The starting design was an antibody Fv set against a largely helical face of its target, a PEP-utilising enzyme mobile domain-containing protein from Nocardia. All structures and binding effects here were predicted by computer, and none was measured.

Target sequence: MPEAPIVTGVAASRGVVAGPVRLVRGVDDFDVVEPGDVIVCRVTDPSWTALFGVAAAVVTETGGILSHAAIVAREFGIPAVVAAEGAMETLANHRNISVDGTKGHVHAARSTHH

Starting design: VH: EVQLQQSGAEIVRSGASVKLSCAASGFKKKVYVIHWVKQRPEQGLEWIGWILHGFSFPAYAPKFQGKATMTADTSSNTAYLQLSRLTSEDTAVYFCNGEFFTSDSPENRYWGQGTTLTVSS VL: DVLMTQTPLSLPVSLGDQASISCRSSQSLLDSDLNYLLEWYLQKPGQSPKLLIYKASNRASGVPDRFSGSGSGTDFTLKISRVEAEDLGVYYCFQHLVLSATFGGGTKLEIK

The predicted pose of the binder on its target:
Amino acid sequence: MPEAPIVTGVAASRGVVAGPVRLVRGVDDFDVVEPGDVIVCRVTDPSWTALFGVAAAVVTETGGILSHAAIVAREFGIPAVVAAEGAMETLANHRNISVDGTKGHVHAARSTHH
Amino acid sequence: EVQLQQSGAEIVRSGASVKLSCAASGFKKKVYVIHWVKQRPEQGLEWIGWILHGFSFPAYAPKFQGKATMTADTSSNTAYLQLSRLTSEDTAVYFCNGEFFTSDSPENRYWGQGTTLTVSS
Amino acid sequence: DVLMTQTPLSLPVSLGDQASISCRSSQSLLDSDLNYLLEWYLQKPGQSPKLLIYKASNRASGVPDRFSGSGSGTDFTLKISRVEAEDLGVYYCFQHLVLSATFGGGTKLEIK
């Protein structure tokens, strides 16, 4: 049975990837970002562009297919979901997520099978 | 408080390589961006690329791919710009510009003093 | 690449004049947070560039209020209400909306 997405938005940059949730509320969170994190934020500032280069994927609450976050994610070739209303609050409860930038869906990361 | 100190002027033969440095001080956080900017004599500013310090992750303007190599040493807070196969077109002043993220500053950019590179035949 | 076109290339003035410098981008500089990602710099001879305006209209710390930035979309203007000798130099606009940032070609503000 396929699981329903926990967050939906606009498909901004194609691909599917899983990684740890990294909420970035502002510059005070930059030092805790690790390579391969899924960056989850409300909106981006252009100064955040370099940070996306080490991310596995990006999820933003605002924006559209022509937003700064969407453009940069495509340039880095990483999956992105934008206009994902409520993403910060919802994804705060998850350690790992799967971002489907092709469909605009975010899922909880699946457990490893035995 | 934040300061960027660049390495001294260089005179280098055509065909050689050179490595310029930009050392940051007065900043507590590990993550910041160093931009590199070229200015040929009597000409405008030209963006080379940036490097995300802390991760040593660079990005280049298309014109400088293959010409410039940016690296960083996180232990010394120093970014480097290496230029290869030098020609007279590489004679310029090279600036570094630091983008240092603070929650309470409307400006977050600091400039080094520039390094003059002269490429001789 | 986003092309940045500045006009004029040279702007001769008398001290006390108003000066106006134009910058046009090949695409909108509006980000998803409704900011225009356009900066203005002044470079005096032999010096590093100095930030004057960020996000199209905000003065950087220590910049006199005779400097103002305006514009939207693709068209931006830097104005100096009363030019002083310390304002002479080359002005650059700079966009950083996309990964490959670009400078305008520069406008030299000089005495008639």

Binder residues are marked HC (heavy chain) or LC (light chain), and unmarked residues belong to the target. Numbering is sequential along each chain.

HC Trp50, HC Leu52, HC Phe55 and HC Phe57 covered a hydrophobic patch around Ala50, Val54 and Phe76. HC Phe101 lay against Val27 and Phe30, while the first HC loop hydrogen-bonded through its backbone to the target's Asp31. The LC rested on Pro46, His68 and Glu75, with LC Lys55 salt-bridged to Asp45. Each variant was built on the best design so far, the incumbent, and compared with it.

With the swap of HC lysine 29 to tyrosine installed, the design was predicted to be a far inferior binder. The lysine had only grazed Val27, Asp28 and Asp31, though its charge may have suited that acidic corner. The variant could not be placed reliably on the target and was dropped.

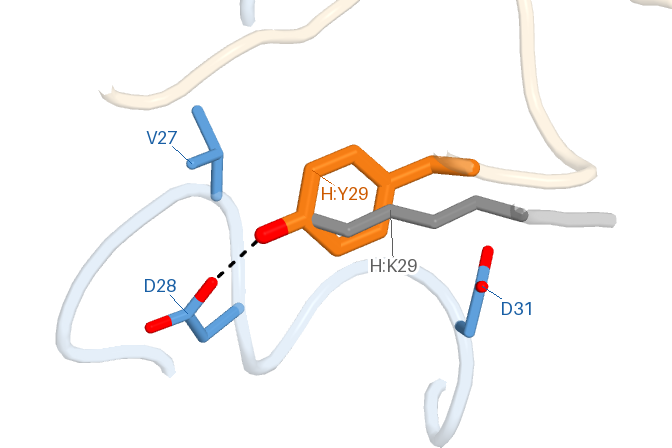
HC lysine 29 to tyrosine beside Val27, Asp28 and Asp31, with the old side chain gray, the new one orange and target residues blue. These views use one predicted model apiece and draw its polar contacts as dashes; the text goes by what most predictions agree on, which may be fewer bonds.

When LC aspartate 31 to threonine went into the binder, predicted affinity rose, making this the incumbent. The aspartate had hardly reached Pro46 and His68. Threonine settled against His68, and neighboring LC Ser32 gained hydrogen bonds to the backbone of Leu66 and Ser67, although a Val43 contact and a bond to Glu75 were lost. Removing the charge may have let the loop sit closer.

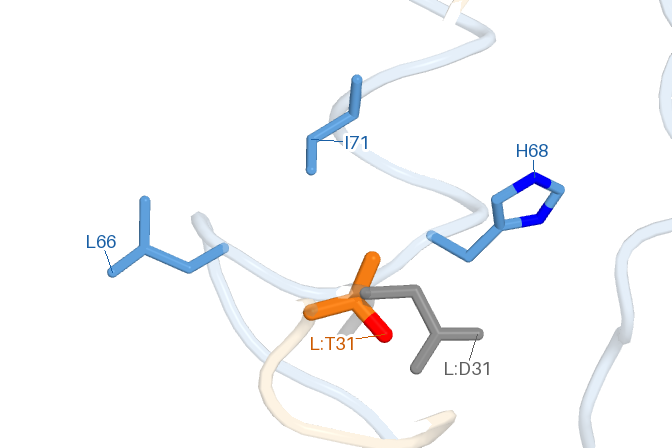
LC aspartate 31 to threonine near Leu66, His68 and Ile71, with the old binder laid onto the new pose.

Once LC leucine 37 to phenylalanine and LC leucine 99 to valine were introduced, the modelled interaction strengthened. The broad ring reached both Pro46 and His68, where the incumbent's leucine met only Pro46, and the smaller valine still covered Glu75 and Phe76. HC Lys29 also gained a hydrogen bond to the Val27 backbone. Both swaps were kept, and neither could be credited alone.

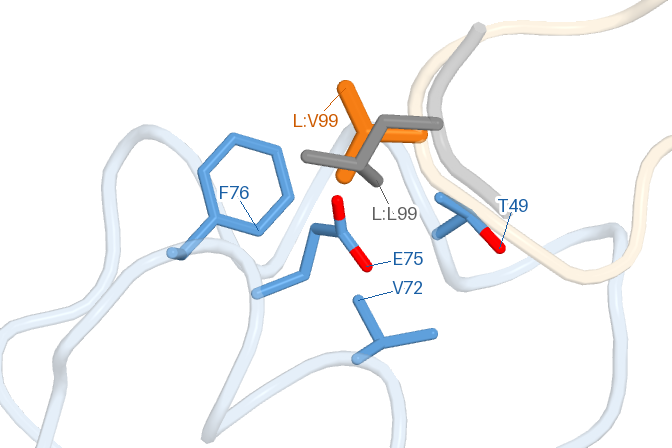
LC leucine 99 to valine among Thr49, Val72, Glu75 and Phe76.

The thing to know about LC aspartate 33 to threonine plus LC phenylalanine 37 to tyrosine was that they left predicted binding about level. LC position 33 traded Ser67 for Val43, while the tyrosine hydrogen-bonded to Asp45 but let go of His68. Gains and losses may have cancelled, and the incumbent stayed.

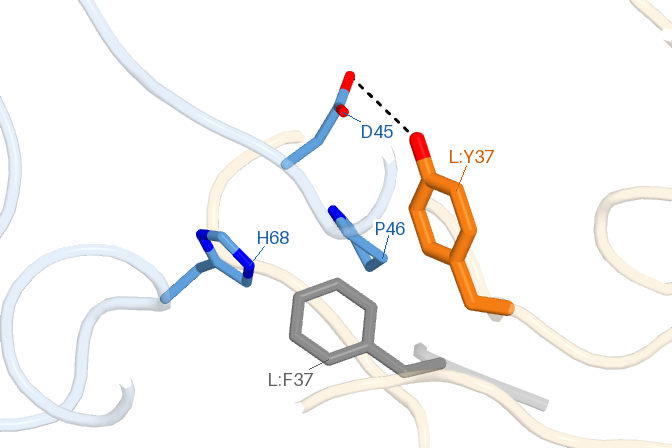
LC phenylalanine 37 to tyrosine with Asp45, Pro46 and His68.

HC phenylalanine 57 to tyrosine was evaluated for its effect on binding, and the computed call was neutral. Either ring lay on Gly53, Val54 and Phe76, and the added hydroxyl found no bonding partner on the target. The swap was not kept.

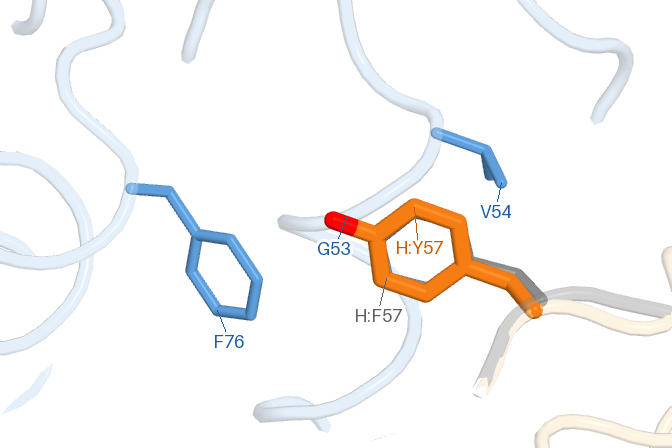
HC phenylalanine 57 to tyrosine beside Gly53, Val54 and Phe76.

HC phenylalanine 57 to valine versus the incumbent was a predicted tie. Valine held Gly53 and Val54 but fell short of Phe76, suggesting that a smaller hydrophobic group sufficed here. Phenylalanine remained.

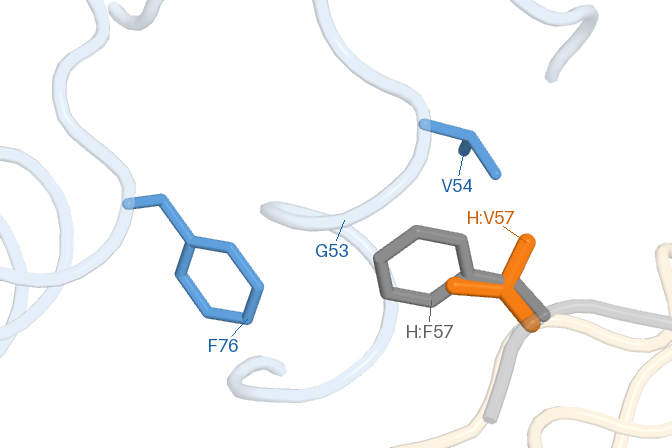
HC phenylalanine 57 to valine beside Gly53, Val54 and Phe76.

With LC histidine 96 to proline installed, the design was predicted to be a superior binder and became the incumbent. Both side chains touched Pro46, so that contact did not explain the gain. Proline restricts the backbone and may have adjusted the wider fit: LC Leu97 reached Ile71, HC Leu52 reached Leu51, and LC Ser32 bonded to the Gly64 backbone, while contacts with Val33, Glu34 and His68 slipped away.

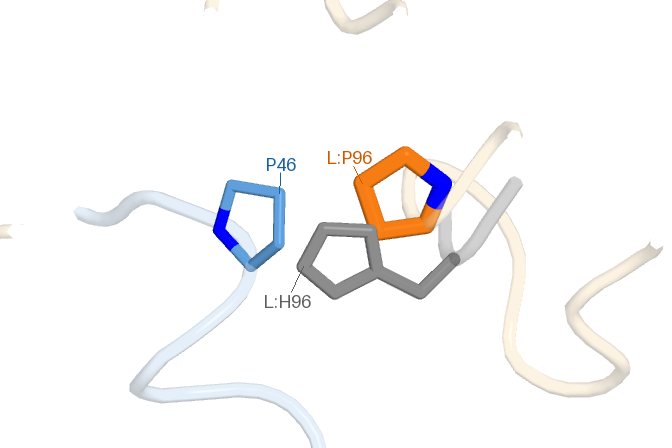
LC histidine 96 to proline next to Pro46.

When HC serine 103 to isoleucine was put in, expected affinity fell, and the swap was discarded. Neither residue did more than brush Val27, but HC Lys29 lost its bond to that residue's backbone. The branched side chain may have disturbed the neighboring loop without adding useful packing.

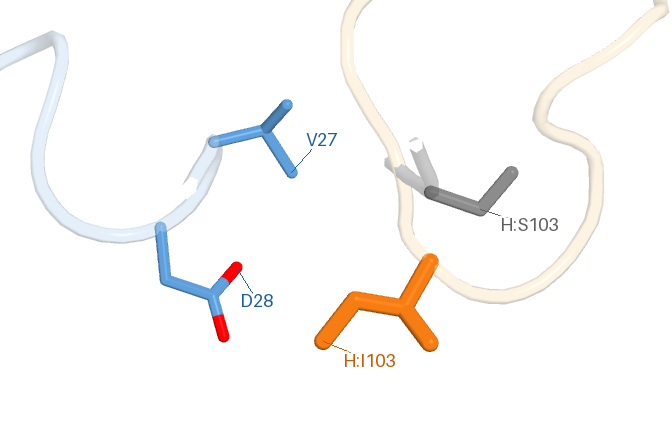
HC serine 103 to isoleucine near Val27 and Asp28.

Once HC lysine 29 to serine and LC serine 32 to glutamate were introduced, the predicted interaction weakened. The short HC serine lost the Val27 bond and scarcely reached the target's Asp31. The LC glutamate bonded to the backbone of Gly64 and Ile65 but gave up the bonds to Leu66 and Ser67. Either swap could have been responsible, and neither was kept.

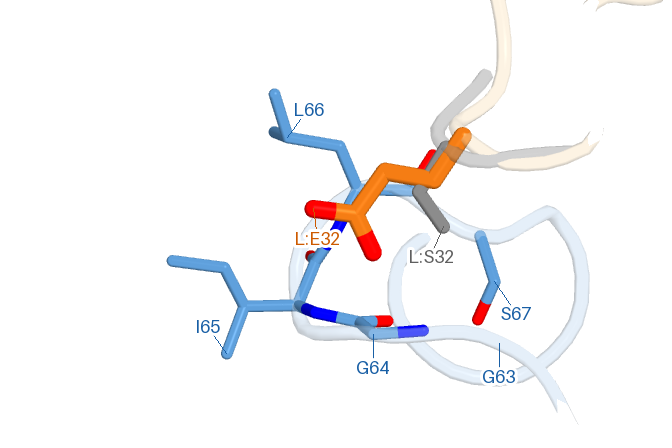
LC serine 32 to glutamate along the target loop from Gly63 to Ser67.

The thing to know about HC tryptophan 50 to aspartate with HC serine 103 to proline was that they greatly weakened the modelled interaction. No dependable pose emerged, and the incumbent stood. Replacing a large ring on Ala50 and Phe76 with a small charged group was a plausible cause, though proline could also have bent the third HC loop.

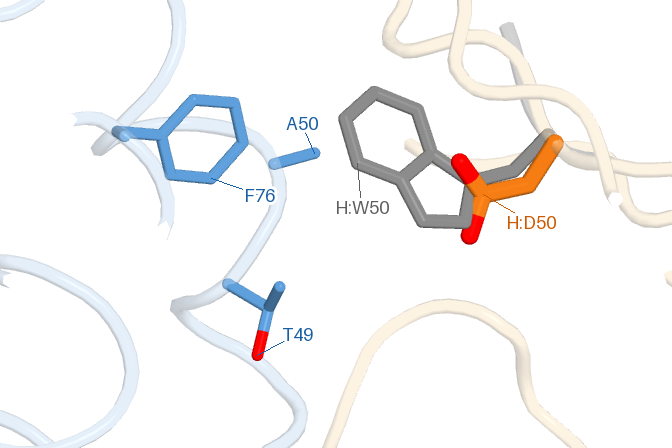
HC tryptophan 50 to aspartate near Thr49, Ala50 and Phe76, with the variant laid onto the earlier pose.

LC proline 96 to methionine and LC valine 99 to serine were evaluated together, and the prediction was strongly unfavorable. Methionine did not hold the Pro46 contact. Serine still touched Phe76 and hydrogen-bonded to Glu75, but no longer packed against the latter. LC Ser32 also lost its Gly64 bond. New bonds from HC Ser103 to Asp28 apparently could not compensate, and the pair was dropped.

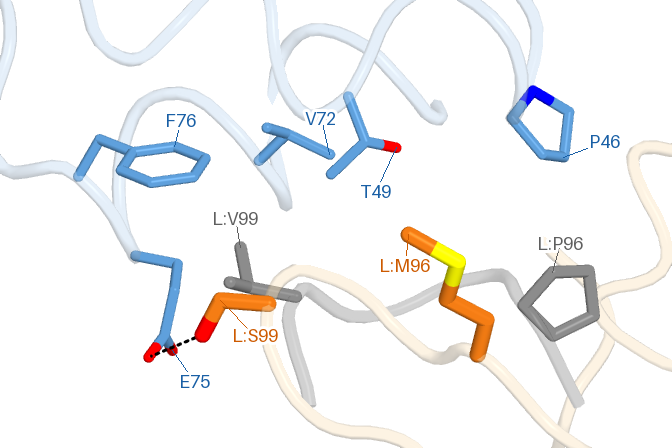
LC proline 96 to methionine and LC valine 99 to serine with Pro46, Glu75 and Phe76.

In HC glycine 54 to lysine versus the incumbent, the predicted advantage went to the variant, which took over. Glycine had made no lasting contact, whereas lysine formed a salt bridge with Glu34. The likely benefit was a charge pair added beside the hydrophobic patch at no cost to existing contacts.

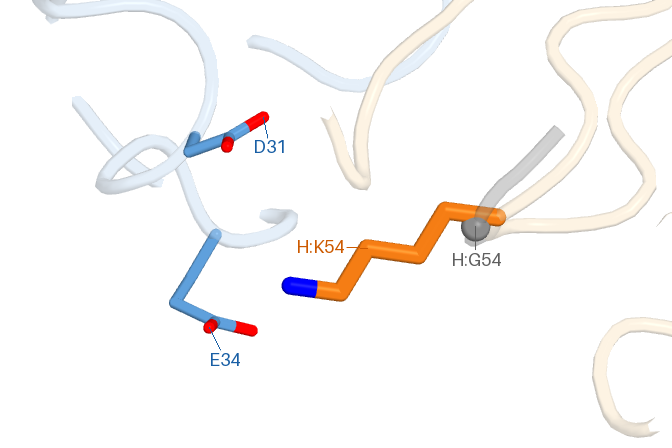
HC glycine 54 to lysine near the target's Asp31 and Glu34.

With HC aspartate 104 to glutamate and LC valine 98 to threonine installed, the design was predicted to be an equivalent binder and was set aside. Glutamate kept the Val27 contact and added a bond to its backbone, but brought negative charge near Asp45, perhaps offsetting the gain. Threonine leaned on Glu75, which valine had only skimmed.

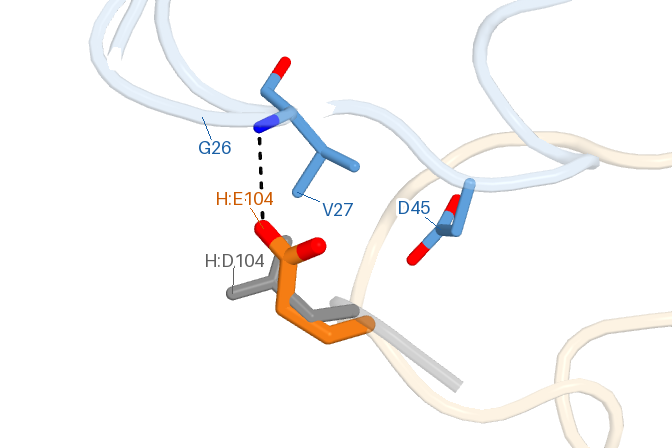
HC aspartate 104 to glutamate with Gly26, Val27 and Asp45.

When LC threonine 31 to arginine and LC phenylalanine 37 to tyrosine went in, computed affinity fell, so the incumbent stayed. Arginine lay on Ile71 instead of Ser67, and LC Ser32 lost its bonds to Gly64, Leu66 and Ser67. Tyrosine preserved the Asp45 and Pro46 contacts and had appeared in a neutral pair earlier, making the bulky arginine the likelier cause.

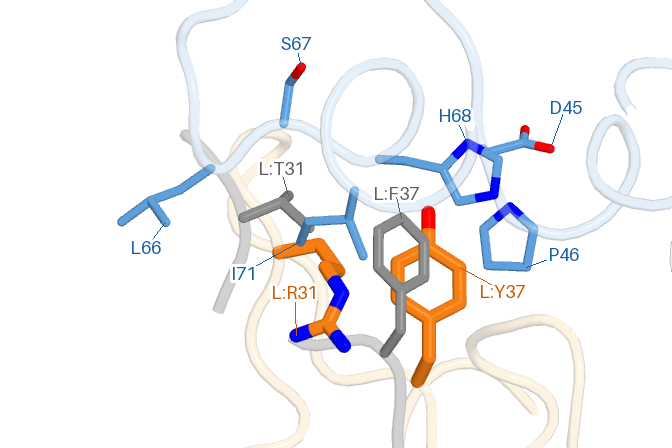
LC threonine 31 to arginine and LC phenylalanine 37 to tyrosine with Asp45, Pro46, Ser67 and Ile71.

Once LC leucine 30 to isoleucine was introduced, the modelled interaction persisted essentially unaltered. Both isomers sat at the fringe of Leu66, where shape probably mattered little. Leucine stayed.

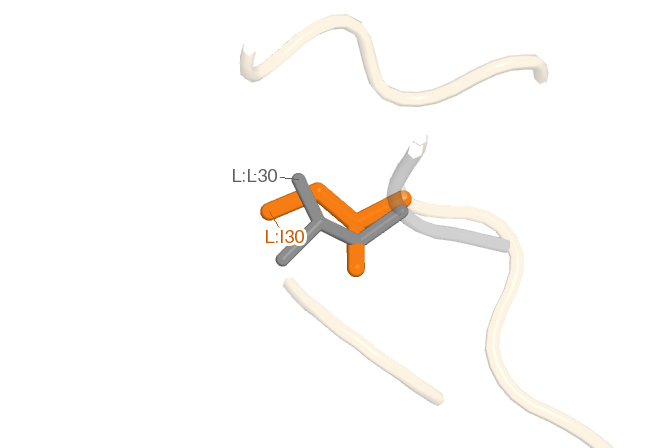
LC leucine 30 to isoleucine, with no target residue close enough to draw.

The thing to know about HC lysine 30 to arginine was that it left predicted binding much as it was. Arginine added some packing on the target's Asp31, but the hydrogen bond there came from the binder's backbone, which either residue could supply. Lysine was retained.

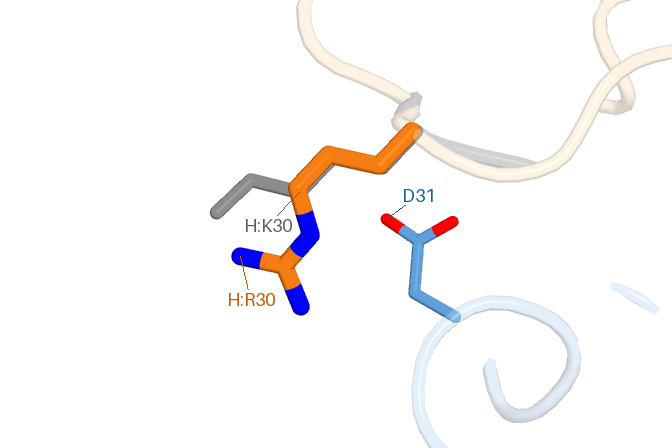
HC lysine 30 to arginine beside the target's Asp31.

LC serine 32 to threonine was evaluated, and the predicted effect on binding was neutral. Threonine preserved the bonds to Leu66 and Ser67, and rested against Gly64 instead of bonding to it. Either small hydroxyl residue seemed to fit, and serine stayed.

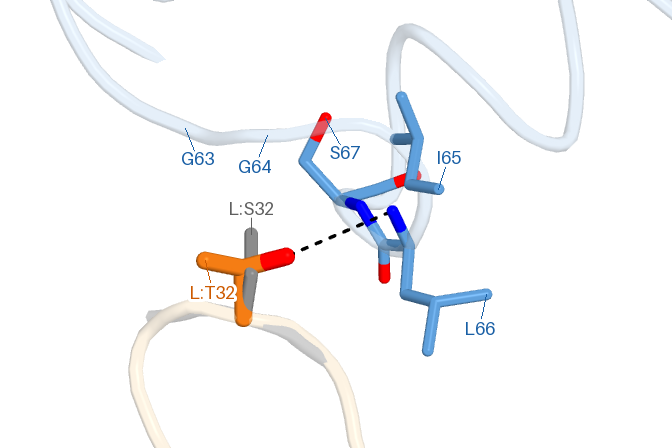
LC serine 32 to threonine along the target loop from Gly63 to Ser67.

The best design overall combined HC glycine 54 to lysine with LC aspartate 31 to threonine, LC leucine 37 to phenylalanine, LC histidine 96 to proline and LC leucine 99 to valine. It was predicted to bind far better than the start, with a confidently modelled interface.

Final design: VH: EVQLQQSGAEIVRSGASVKLSCAASGFKKKVYVIHWVKQRPEQGLEWIGWILHKFSFPAYAPKFQGKATMTADTSSNTAYLQLSRLTSEDTAVYFCNGEFFTSDSPENRYWGQGTTLTVSS VL: DVLMTQTPLSLPVSLGDQASISCRSSQSLLTSDLNYFLEWYLQKPGQSPKLLIYKASNRASGVPDRFSGSGSGTDFTLKISRVEAEDLGVYYCFQPLVVSATFGGGTKLEIK

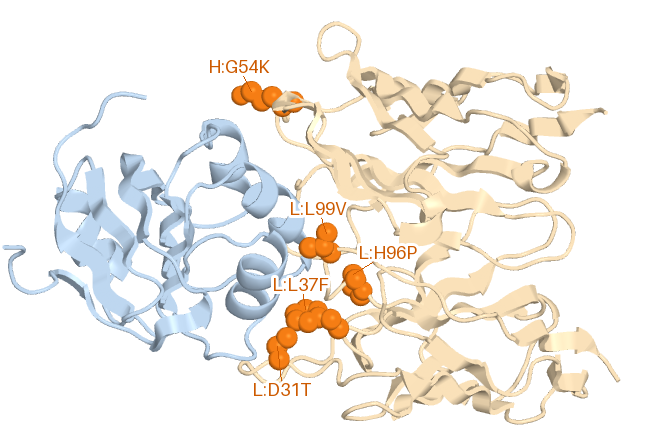
The whole final complex, with the target pale blue, the binder pale orange and the side chains that differ from the start as orange spheres.

The predictions favored a hydrophobic center with positive charge at its acidic rim. HC Trp50, HC Leu52 and HC Phe55 covered the patch around Ala50, Val54 and Phe76, where HC position 57 accepted a ring or valine. At the rim, HC Lys29 and HC Lys54 paired with Asp28 and Glu34. On the LC, the favored arrangement put LC Phe37 and LC Pro96 on Pro46, LC Val99 on Glu75 and Phe76, and small hydroxyl residues at LC positions 31 and 32 along the backbone from Gly64 to Ser67.

The predictions argued against replacing HC Lys29 or putting isoleucine at HC position 103. Less certainly, because the swaps came in pairs, they also disfavored an acid at HC position 50, long charged side chains at LC positions 31 and 32, and giving up the proline and valine at LC positions 96 and 99.